A glutamate on a loop between helices marks this site on a bacterial Sel1 repeat family protein. Both chains of the starting antibody Fv, VH and VL, meet around its side chain.

Target sequence: MTRQDFNHLERTAKKLIGDGNVVDAIKIYLFMSDGDASLDAGYLGERLGICYEQLGDLHAAKYWYGRAVEENPEVRLEAAQAYERLSNVGIDHLV

Starting design: VH: QVQLVQSGAEVKKPGASVKVSCKASGYTSKLSVYNWMRQAPGQGLEWMGWILQGKLTTKYADKFQGRVTFTLDTSISTAYMELSRLRSDDTAVYYCARNNPKYKHSYYWGQGTLVTVSS VL: DVVMTQSPLSLPVTLGQPASISCRSSQSVLQYNGNTYLHWYLQKPGQSPQLLIYKVSNRASGVPDRFSGSGSGTDFTLKISRVEAEDVGVYYCMQNLYSPYTFGQGTKLEIK

Here is the predicted structure of the unmutated complex.
């Protein structure tokens, strides 16, 4: 995937989120993730985590935040905080 | 605050292995990263890799791949770095460093562990 | 690997005078979120390295305001407006966006 293709897809996904269409934004980010095993230093995993959290799918959100952190824990600080928060939500949800 | 205390200096022969410990005390997070660096005498800093607590994922710099292993014992809040097949050019001070998730870009560094490899 | 190149490697400075250290990366360390993952560390004699500046220009906690960082693209600068005796040590630039994380060669600052 070229840098131009990446930038175009990301702008489209952000517009979809702004329009409230998070489901279609997720489809775009998943497509971009298939083209980049590193998730762009975990950026795409962080975006997917945010999208799934907005949808209320907290298990998917936690998975993607975790994947983002695994790619670069020094850069993905927000994803790390979200991952820990959602680890506690899982426990709190059950009690 | 987090404090990192490393194991004492070691003298090794070429071909041996060394295991350096890094004990964390104070506040701990479920998802933390321990970085390992080294510094040969009179030389600059070199990143060796990291281990991610919580997911037990590791990343090794290519130069050390196959010779270095990072492990954690979470029951005693201790990270370990083991370097095998030691050579004289592995003589260095080895550092662990851990992020502080409460404060942005705040790292706690251990005091360093001198490993001397001599025949 | 992202190569970090510092200059000068040796920096003798008269006490009270300004100092400037350059760092150049072999490629950009700018992330889409607008952050540039270029940092400065100081290793004082006999001590472990300590974070001085993070993300180009942000001073770490407890770092005096005589230290400042700047730069863009691949060219970065650390400045000390008035060097004090406690500033002696080796300064490293470092990037942690791309694996392996890499340091510059170090700049040894000494008082003349």
């Amino acid at each position: 995937m070229t840098r131009q293709d990446f930038n175009h897809l990301e702008r489209t996904a952000k517009k979809l989120i702004g329009d409230g269409n998070v489901v279609d934004a997720i489809k775009i980010y998943l497509f971009m993730s298939d083209g980049d095993a590193s998730l762009d230093a975990g950026y795409l995993g962080e975006r997917l985590g945010i999208c799934y959290e907005q949808l209320g799918d907290l298990h998917a959100a936690k998975y993607w935040y975790g994947r983002a952190v695994e790619e670069n824990p020094e850069v993905r600080l927000e994803a790390a905080q979200a991952y820990e928060r959602l680890s506690n939500v899982g426990i709190d949800h059950l009690v | 605050q987090v404090q990192l205390v490393q194991s004492g200096a070691e003298v090794k022969k070429p071909g041996a292995s060394v295991k350096v410990s890094c004990k964390a005390s104070g506040y701990t997070s479920k998802l933390s990263v321990y970085n390992w660096m080294r510094q040969a005498p009179g030389q600059g800093l070199e990143w060796m890799g990291w281990i991610l607590q919580g997911k037990l994922t590791t990343k090794y710099a290519d130069k050390f791949q196959g010779r270095v292993t990072f492990t954690l014992d979470t029951s005693i809040s201790t990270a370990y770095m083991e370097l095998s097949r030691l050579r004289s050019d592995d003589t260095a001070v080895y550092y662990c460093a851990r992020n502080n998730p409460k404060y942005k870009h705040s790292y706690y560094w251990g005091q360093g562990t001198l490993v001397t490899v001599s025949s | 690997d992202v190569v970090m190149t510092q200059s000068p490697l040796s920096l003798p400075v008269t006490l009270g005078q300004p100092a400037s250290i350059s760092c150049r990366s072999s490629q950009s360390v700018l992330q889409y979120n607008g952050n540039t993952y270029l940092h400065w560390y100081l290793q004082k004699p006999g001590q472990s390295p300590q974070l001085l500046i993070y993300k180009v220009s942000n001073r770490a906690s407890g770092v005096p305001d005589r230290f400042s960082g700047s730069g863009s693209g691949t060219d970065f600068t650390l400045k000390i407006s008035r060097v004090e005796a406690e500033d002696v040590g080796v300064y490293y630039c470092m990037q942690n966006l791309y694996s392996p994380y890499t340091f510059g060669q170090g700049t040894k600052l000494e008082i003349k």

Residues are numbered sequentially along each chain; antibody residues carry a VH or VL label, and unlabelled ones belong to the target. The glutamate, Glu74, accepts hydrogen bonds from VH Asn35 and VH Tyr107. VH also covers neighbouring Pro73 and a helical surface that includes Val69, Ala80 and Tyr83, while VL meets Asn72, Val75 and the region around Tyr43. All structures and binding effects described here are predictions from a model, not experimental results.

## Candidate 1: VH V33Y

VH Val33, in CDR-H1, rests against Pro73. Enlarging it to tyrosine is predicted to be damaging. The tyrosine keeps that contact and hydrogen bonds to Glu74, but VH Lys30 loses its backbone hydrogen bond to Glu84 and VH Leu31 leaves Val69. The ring probably makes room for itself by displacing its own loop. The starting design is retained.

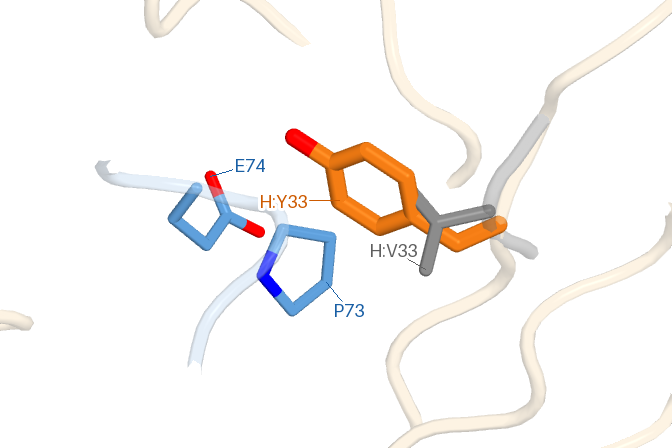
VH V33Y beside Pro73 and Glu74, with the old side chain in gray, the new one in orange and target residues in blue. These views use one predicted model apiece and draw its polar contacts as dashes; the text counts only contacts that most of the models share.

## Candidate 2: VH K55M

Methionine replaces VH Lys55, a CDR-H2 residue that lies against Gly66, Glu70 and Tyr83 and forms a salt bridge with Glu70. The result is a predicted gain, and the substitution is carried forward. Methionine keeps those neighbours and adds Val69, while VH Val33 now reaches Glu74. Covering this partly nonpolar helical surface appears to be worth more than the ion pair.

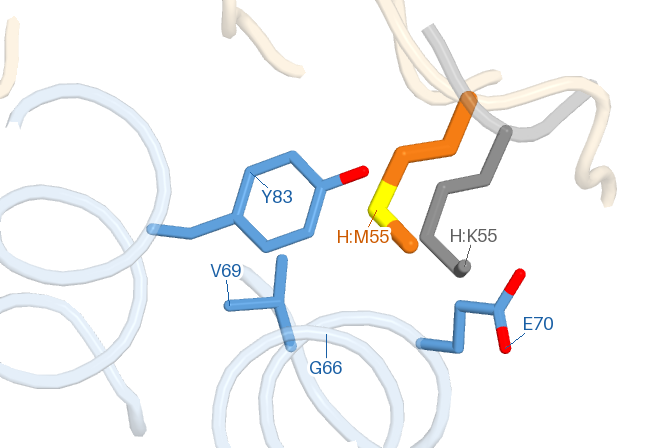
VH K55M with Gly66, Val69, Glu70 and Tyr83 of the target.

## Candidate 3: VH W50N / VL S28Y

VH Trp50 contacts Pro73, whereas VL Ser28 has no lasting target partner. With asparagine and tyrosine in their respective places, the candidate scores below the best design so far. The asparagine only grazes Pro73 and Glu74, the tyrosine scarcely reaches Arg3, and VH Leu52 and VH Thr57 let go of Glu70. Aromatic rings pair well with proline, so losing the tryptophan is a plausible cause, though neither substitution is tested alone.

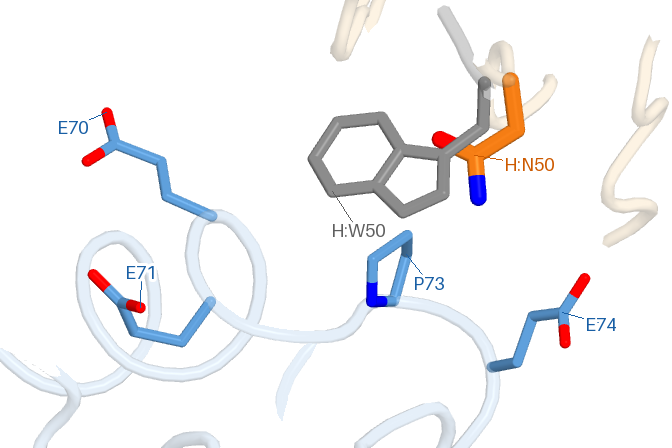
VH W50N near Glu70, Glu71, Pro73 and Glu74.

## Candidate 4: VL N33T

VL Asn33, in CDR-L1, sits against Tyr43. Threonine here is predicted to be deleterious and is not kept. It still touches Tyr43, so the local contacts do not explain the result. Across the interface, VH Trp50 gains Glu70 while VH Ser29 and VH Leu31 lose Glu84, which may reflect a shift of the whole Fv.

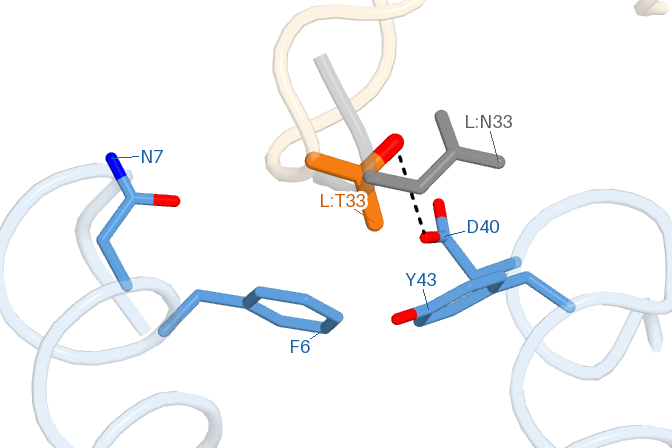
VL N33T with Phe6, Asn7, Asp40 and Tyr43, the old binder superimposed on the new pose.

## Candidate 5: VH K30S/L52G

VH Lys30 makes a backbone hydrogen bond to Glu84, and VH Leu52 covers Val69 and Glu70. Shortening them to serine and glycine brings a large predicted loss. Serine only brushes Glu84, and glycine makes no persistent contact. VH Leu56 moves onto Val69 and Glu70, but VH Met55 and VH Thr57 lose Glu70. Removing the leucine probably leaves a gap, although the serine may share responsibility.

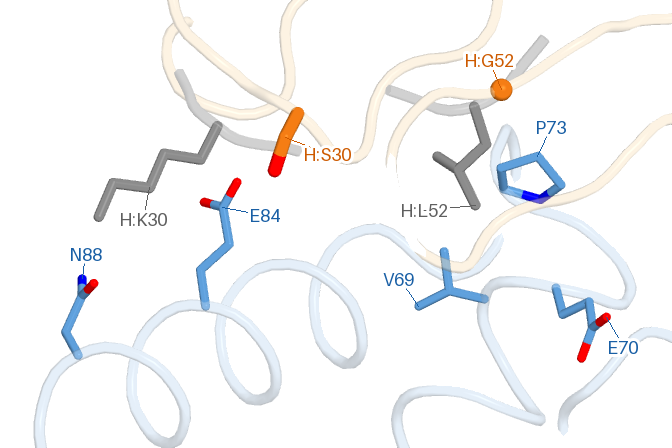
VH K30S/L52G with Val69, Glu70, Pro73, Glu84 and Asn88.

## Candidate 6: VH L52F/G54L

Here VH Leu52, against Val69 and Glu70, becomes phenylalanine, and VH Gly54, which has no stable contact, becomes leucine. The pair is predicted to be advantageous and joins VH K55M in the best design so far. Phenylalanine spans Val69 and Pro73, and the new leucine reaches Tyr83 and Glu84. VH Lys59 gains a salt bridge with Glu71, while CDR-H1 gives up contacts with Tyr83 and Glu84. Fuller nonpolar coverage of the helices is the likely benefit, but it cannot be assigned to either substitution.

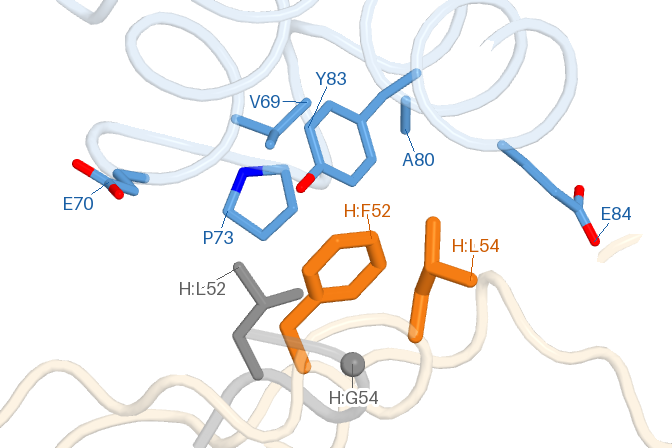
VH L52F/G54L among Val69, Glu70, Pro73, Ala80, Tyr83 and Glu84.

## Candidate 7: VH V33T/L54I

VH Val33 touches Pro73 and Glu74, and VH Leu54 touches Tyr83 and Glu84. Threonine and isoleucine preserve their sizes, yet together are predicted to be severely damaging. Each keeps only its glutamate contact, giving up Pro73 and Tyr83 respectively. Glu74 loses hydrogen bonds from VH Tyr107 and VL Tyr101, and the Glu71 salt bridge breaks. Added polarity at one position, altered branching at the other, or both may spoil a close fit.

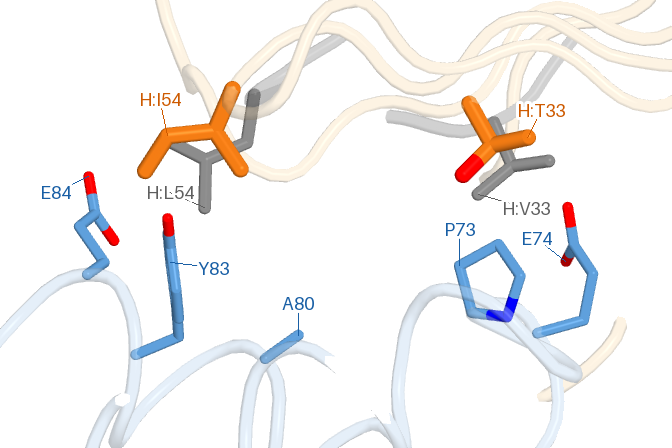
VH V33T/L54I with Pro73, Glu74, Ala80, Tyr83 and Glu84.

## Candidate 8: VH L31V/F52G

Valine replaces VH Leu31, which lies on Ala80 and Gln81, and glycine replaces VH Phe52, which spans Val69 and Pro73. This candidate scores far below the best design so far. Valine retains the leucine's partners and adds Glu84, but glycine holds nothing, and the Glu71 salt bridge is lost. As in candidate 5, an emptied VH position 52 is the likelier cause, though again it is not isolated.

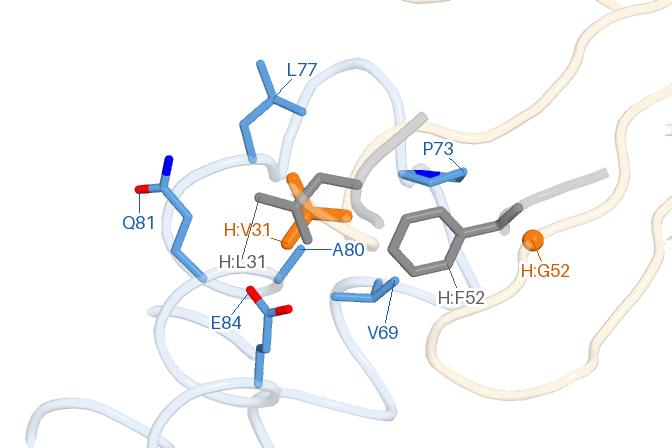
VH L31V/F52G with Val69, Pro73, Leu77, Ala80, Gln81 and Glu84.

## Candidate 9: VL Y101R

VL Tyr101, in CDR-L3, hydrogen bonds to Asn72 and Glu74. Arginine is predicted to be neutral, so the tyrosine stays. The arginine trades those bonds for a salt bridge with Glu74, and VH Asn99 also comes against that glutamate. The attraction may be offset by the cost of stripping water from the charges and by the lost Asn72 bond.

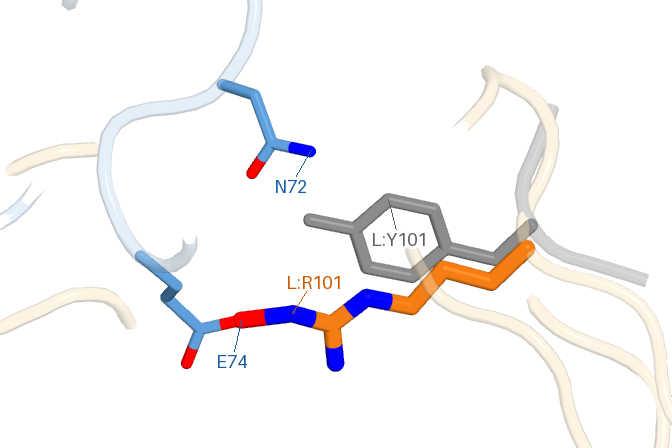
VL Y101R beside Asn72 and Glu74.

## Candidate 10: VL N33Y/Y98R

VL Asn33 now only skims Tyr43 and Arg76, while VL Tyr98 hydrogen bonds to Asp40 and touches Ala41. Changing them to tyrosine and arginine is predicted to be tolerated, without a gain, and neither is carried forward. The new tyrosine meets Phe6, Glu10 and Tyr43, and the arginine forms a salt bridge with Asp40. However, VL Gln31 leaves Tyr43 and the arginine misses Ala41, so the exchanges may simply cancel.

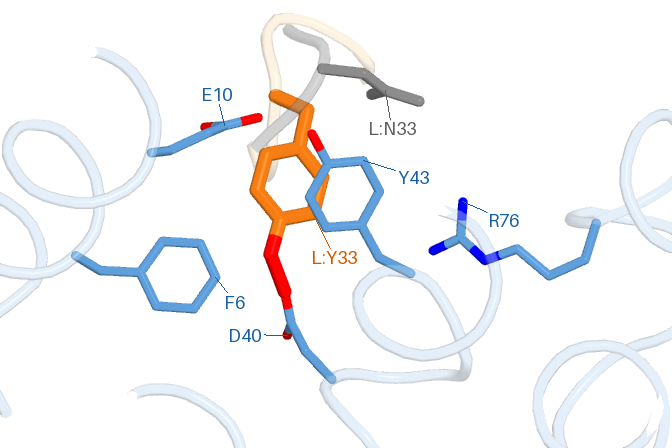
VL N33Y with Phe6, Glu10, Asp40, Tyr43 and Arg76.

## Candidate 11: VH V33R

Arginine takes the place of VH Val33, against Pro73 and Glu74. The predicted loss is large. The arginine does form a salt bridge with Glu74, touch Pro73 and hydrogen bond to the backbone of Glu70 and Glu71. Yet VH Leu31 leaves Gln81, and VL Gln31 and VL Tyr101 lose hydrogen bonds to Arg76 and Glu74 respectively. As with tyrosine, a bulky side chain here seems to win contacts at the expense of the surrounding fit.

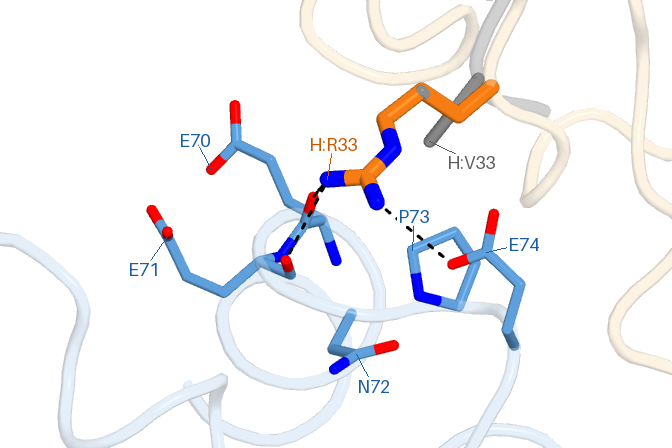
VH V33R with the target stretch from Glu70 to Glu74, the old binder superimposed on the new pose.

## Candidate 12: VL Y32G

VL Tyr32, in CDR-L1, contacts Arg3, Phe6, Asp40 and Tyr43. Reducing it to glycine is predicted to be beneficial, and the substitution is kept. Glycine makes a backbone hydrogen bond to Lys14. VL Tyr37 gains a hydrogen bond to Arg76 and VH Lys59 one to the Glu71 backbone, although VL Tyr101 loses its bond to Glu74. Removing the ring may let the loop settle closer, so a side chain with many neighbours is not necessarily a helpful one.

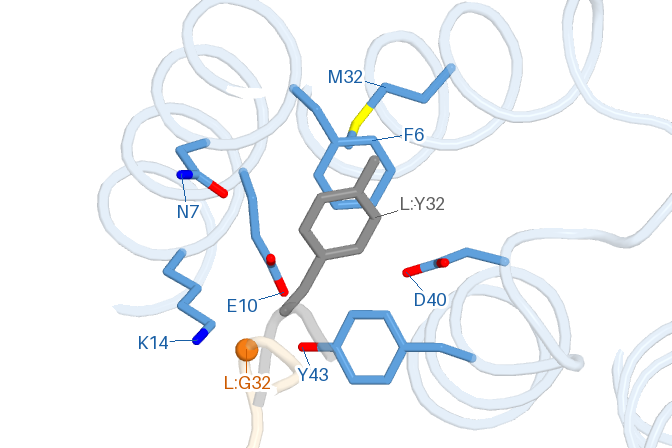
VL Y32G with surrounding target residues, including Phe6, Glu10, Lys14, Asp40 and Tyr43.

## Candidate 13: VH M55V / VL G32S

VH Met55 lies across Val69 and Tyr83, and VL Gly32 has its backbone bond to Lys14. With valine and serine substituted, the candidate scores below the best design so far. Valine loses Val69 and hardly reaches Tyr83. Serine touches Glu10 instead of bonding to Lys14, and VL Gln31 loses a hydrogen bond to Asp40. Shorter reach in VH or a changed loop shape in VL could each account for the result.

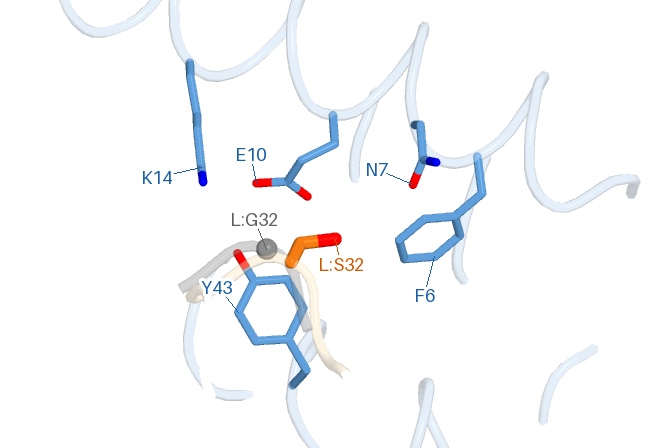
VL G32S with Phe6, Asn7, Glu10, Lys14 and Tyr43.

## Candidate 14: VL Y37I

VL Tyr37 leans on Val75 and hydrogen bonds to Arg76. Isoleucine in its place is predicted to be deleterious. It makes only glancing contact with Val75 and has no hydroxyl to offer Arg76, and farther away VH Leu54 slips from Tyr83 to Glu84. The position probably benefits from both the length and the polar tip of tyrosine.

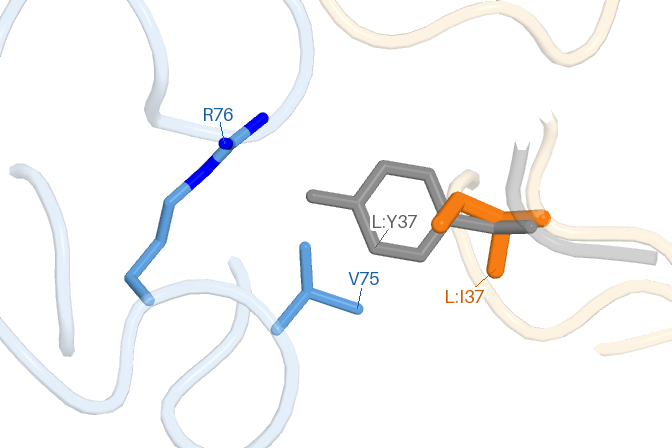
VL Y37I beside Val75 and Arg76.

## Candidate 15: VH V33G

Glycine removes the side chain with which VH Val33 meets Pro73 and Glu74. The outcome is a predicted loss, and valine stays. The position no longer engages the target, VH Asn99 leaves Glu74, and VH Leu54 shifts from Tyr83 to Ala80. Taken with the other substitutions here, this suggests a small space that is best filled by a compact nonpolar group.

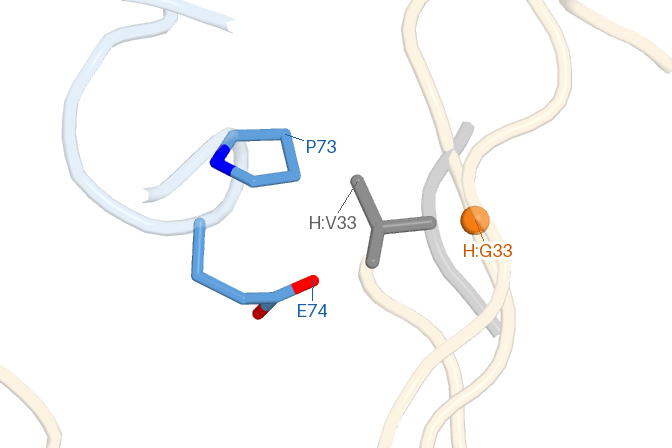
VH V33G beside Pro73 and Glu74.

## The resulting design and the site's preferences

The best design overall is candidate 12, which carries VH K55M/L52F/G54L and VL Y32G. It scores far above the starting design, and its interface is modelled with confidence.

Final design: VH: QVQLVQSGAEVKKPGASVKVSCKASGYTSKLSVYNWMRQAPGQGLEWMGWIFQLMLTTKYADKFQGRVTFTLDTSISTAYMELSRLRSDDTAVYYCARNNPKYKHSYYWGQGTLVTVSS VL: DVVMTQSPLSLPVTLGQPASISCRSSQSVLQGNGNTYLHWYLQKPGQSPQLLIYKVSNRASGVPDRFSGSGSGTDFTLKISRVEAEDVGVYYCMQNLYSPYTFGQGTKLEIK

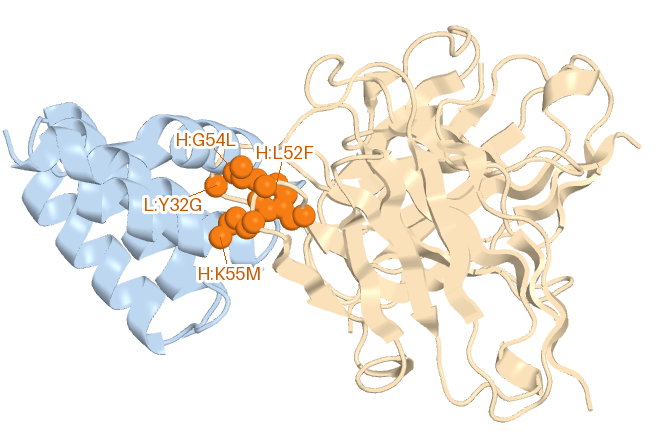
The whole final complex, with the target in pale blue, the binder in pale orange and side chains that differ from the start as orange spheres.

The predictions favor a binder that covers Val69, Pro73, Ala80 and Tyr83 with nonpolar side chains. Aromatic VH Trp50 and VH Phe52 flank the proline alongside compact VH Val33, while VH Leu31, VH Leu54 and VH Met55 reach over the helices. Support for most of these comes from paired substitutions; only VH positions 33 and 55 are varied alone.

Along the loop from Asn72 to Arg76, the favored partners are neutral hydrogen-bonding groups. VH Asn35 and VH Tyr107 serve Glu74, VL Tyr101 and the backbone of VL Asn96 and VL Leu97 serve Asn72, and VL Tyr37 serves Arg76. VL Gln31 and VL Tyr98 bond to Asp40, and nearby the predictions prefer glycine at VL position 32 and asparagine over threonine at VL position 33.

They weigh against enlarging or emptying VH position 33, shortening VL Tyr37 and, less certainly, trimming the large nonpolar residues of CDR-H2. Although the site is rich in acidic residues, no candidate that introduces arginine opposite one yields a predicted gain. Close nonpolar fit and well-placed hydrogen bonds appear to matter more here than added charge.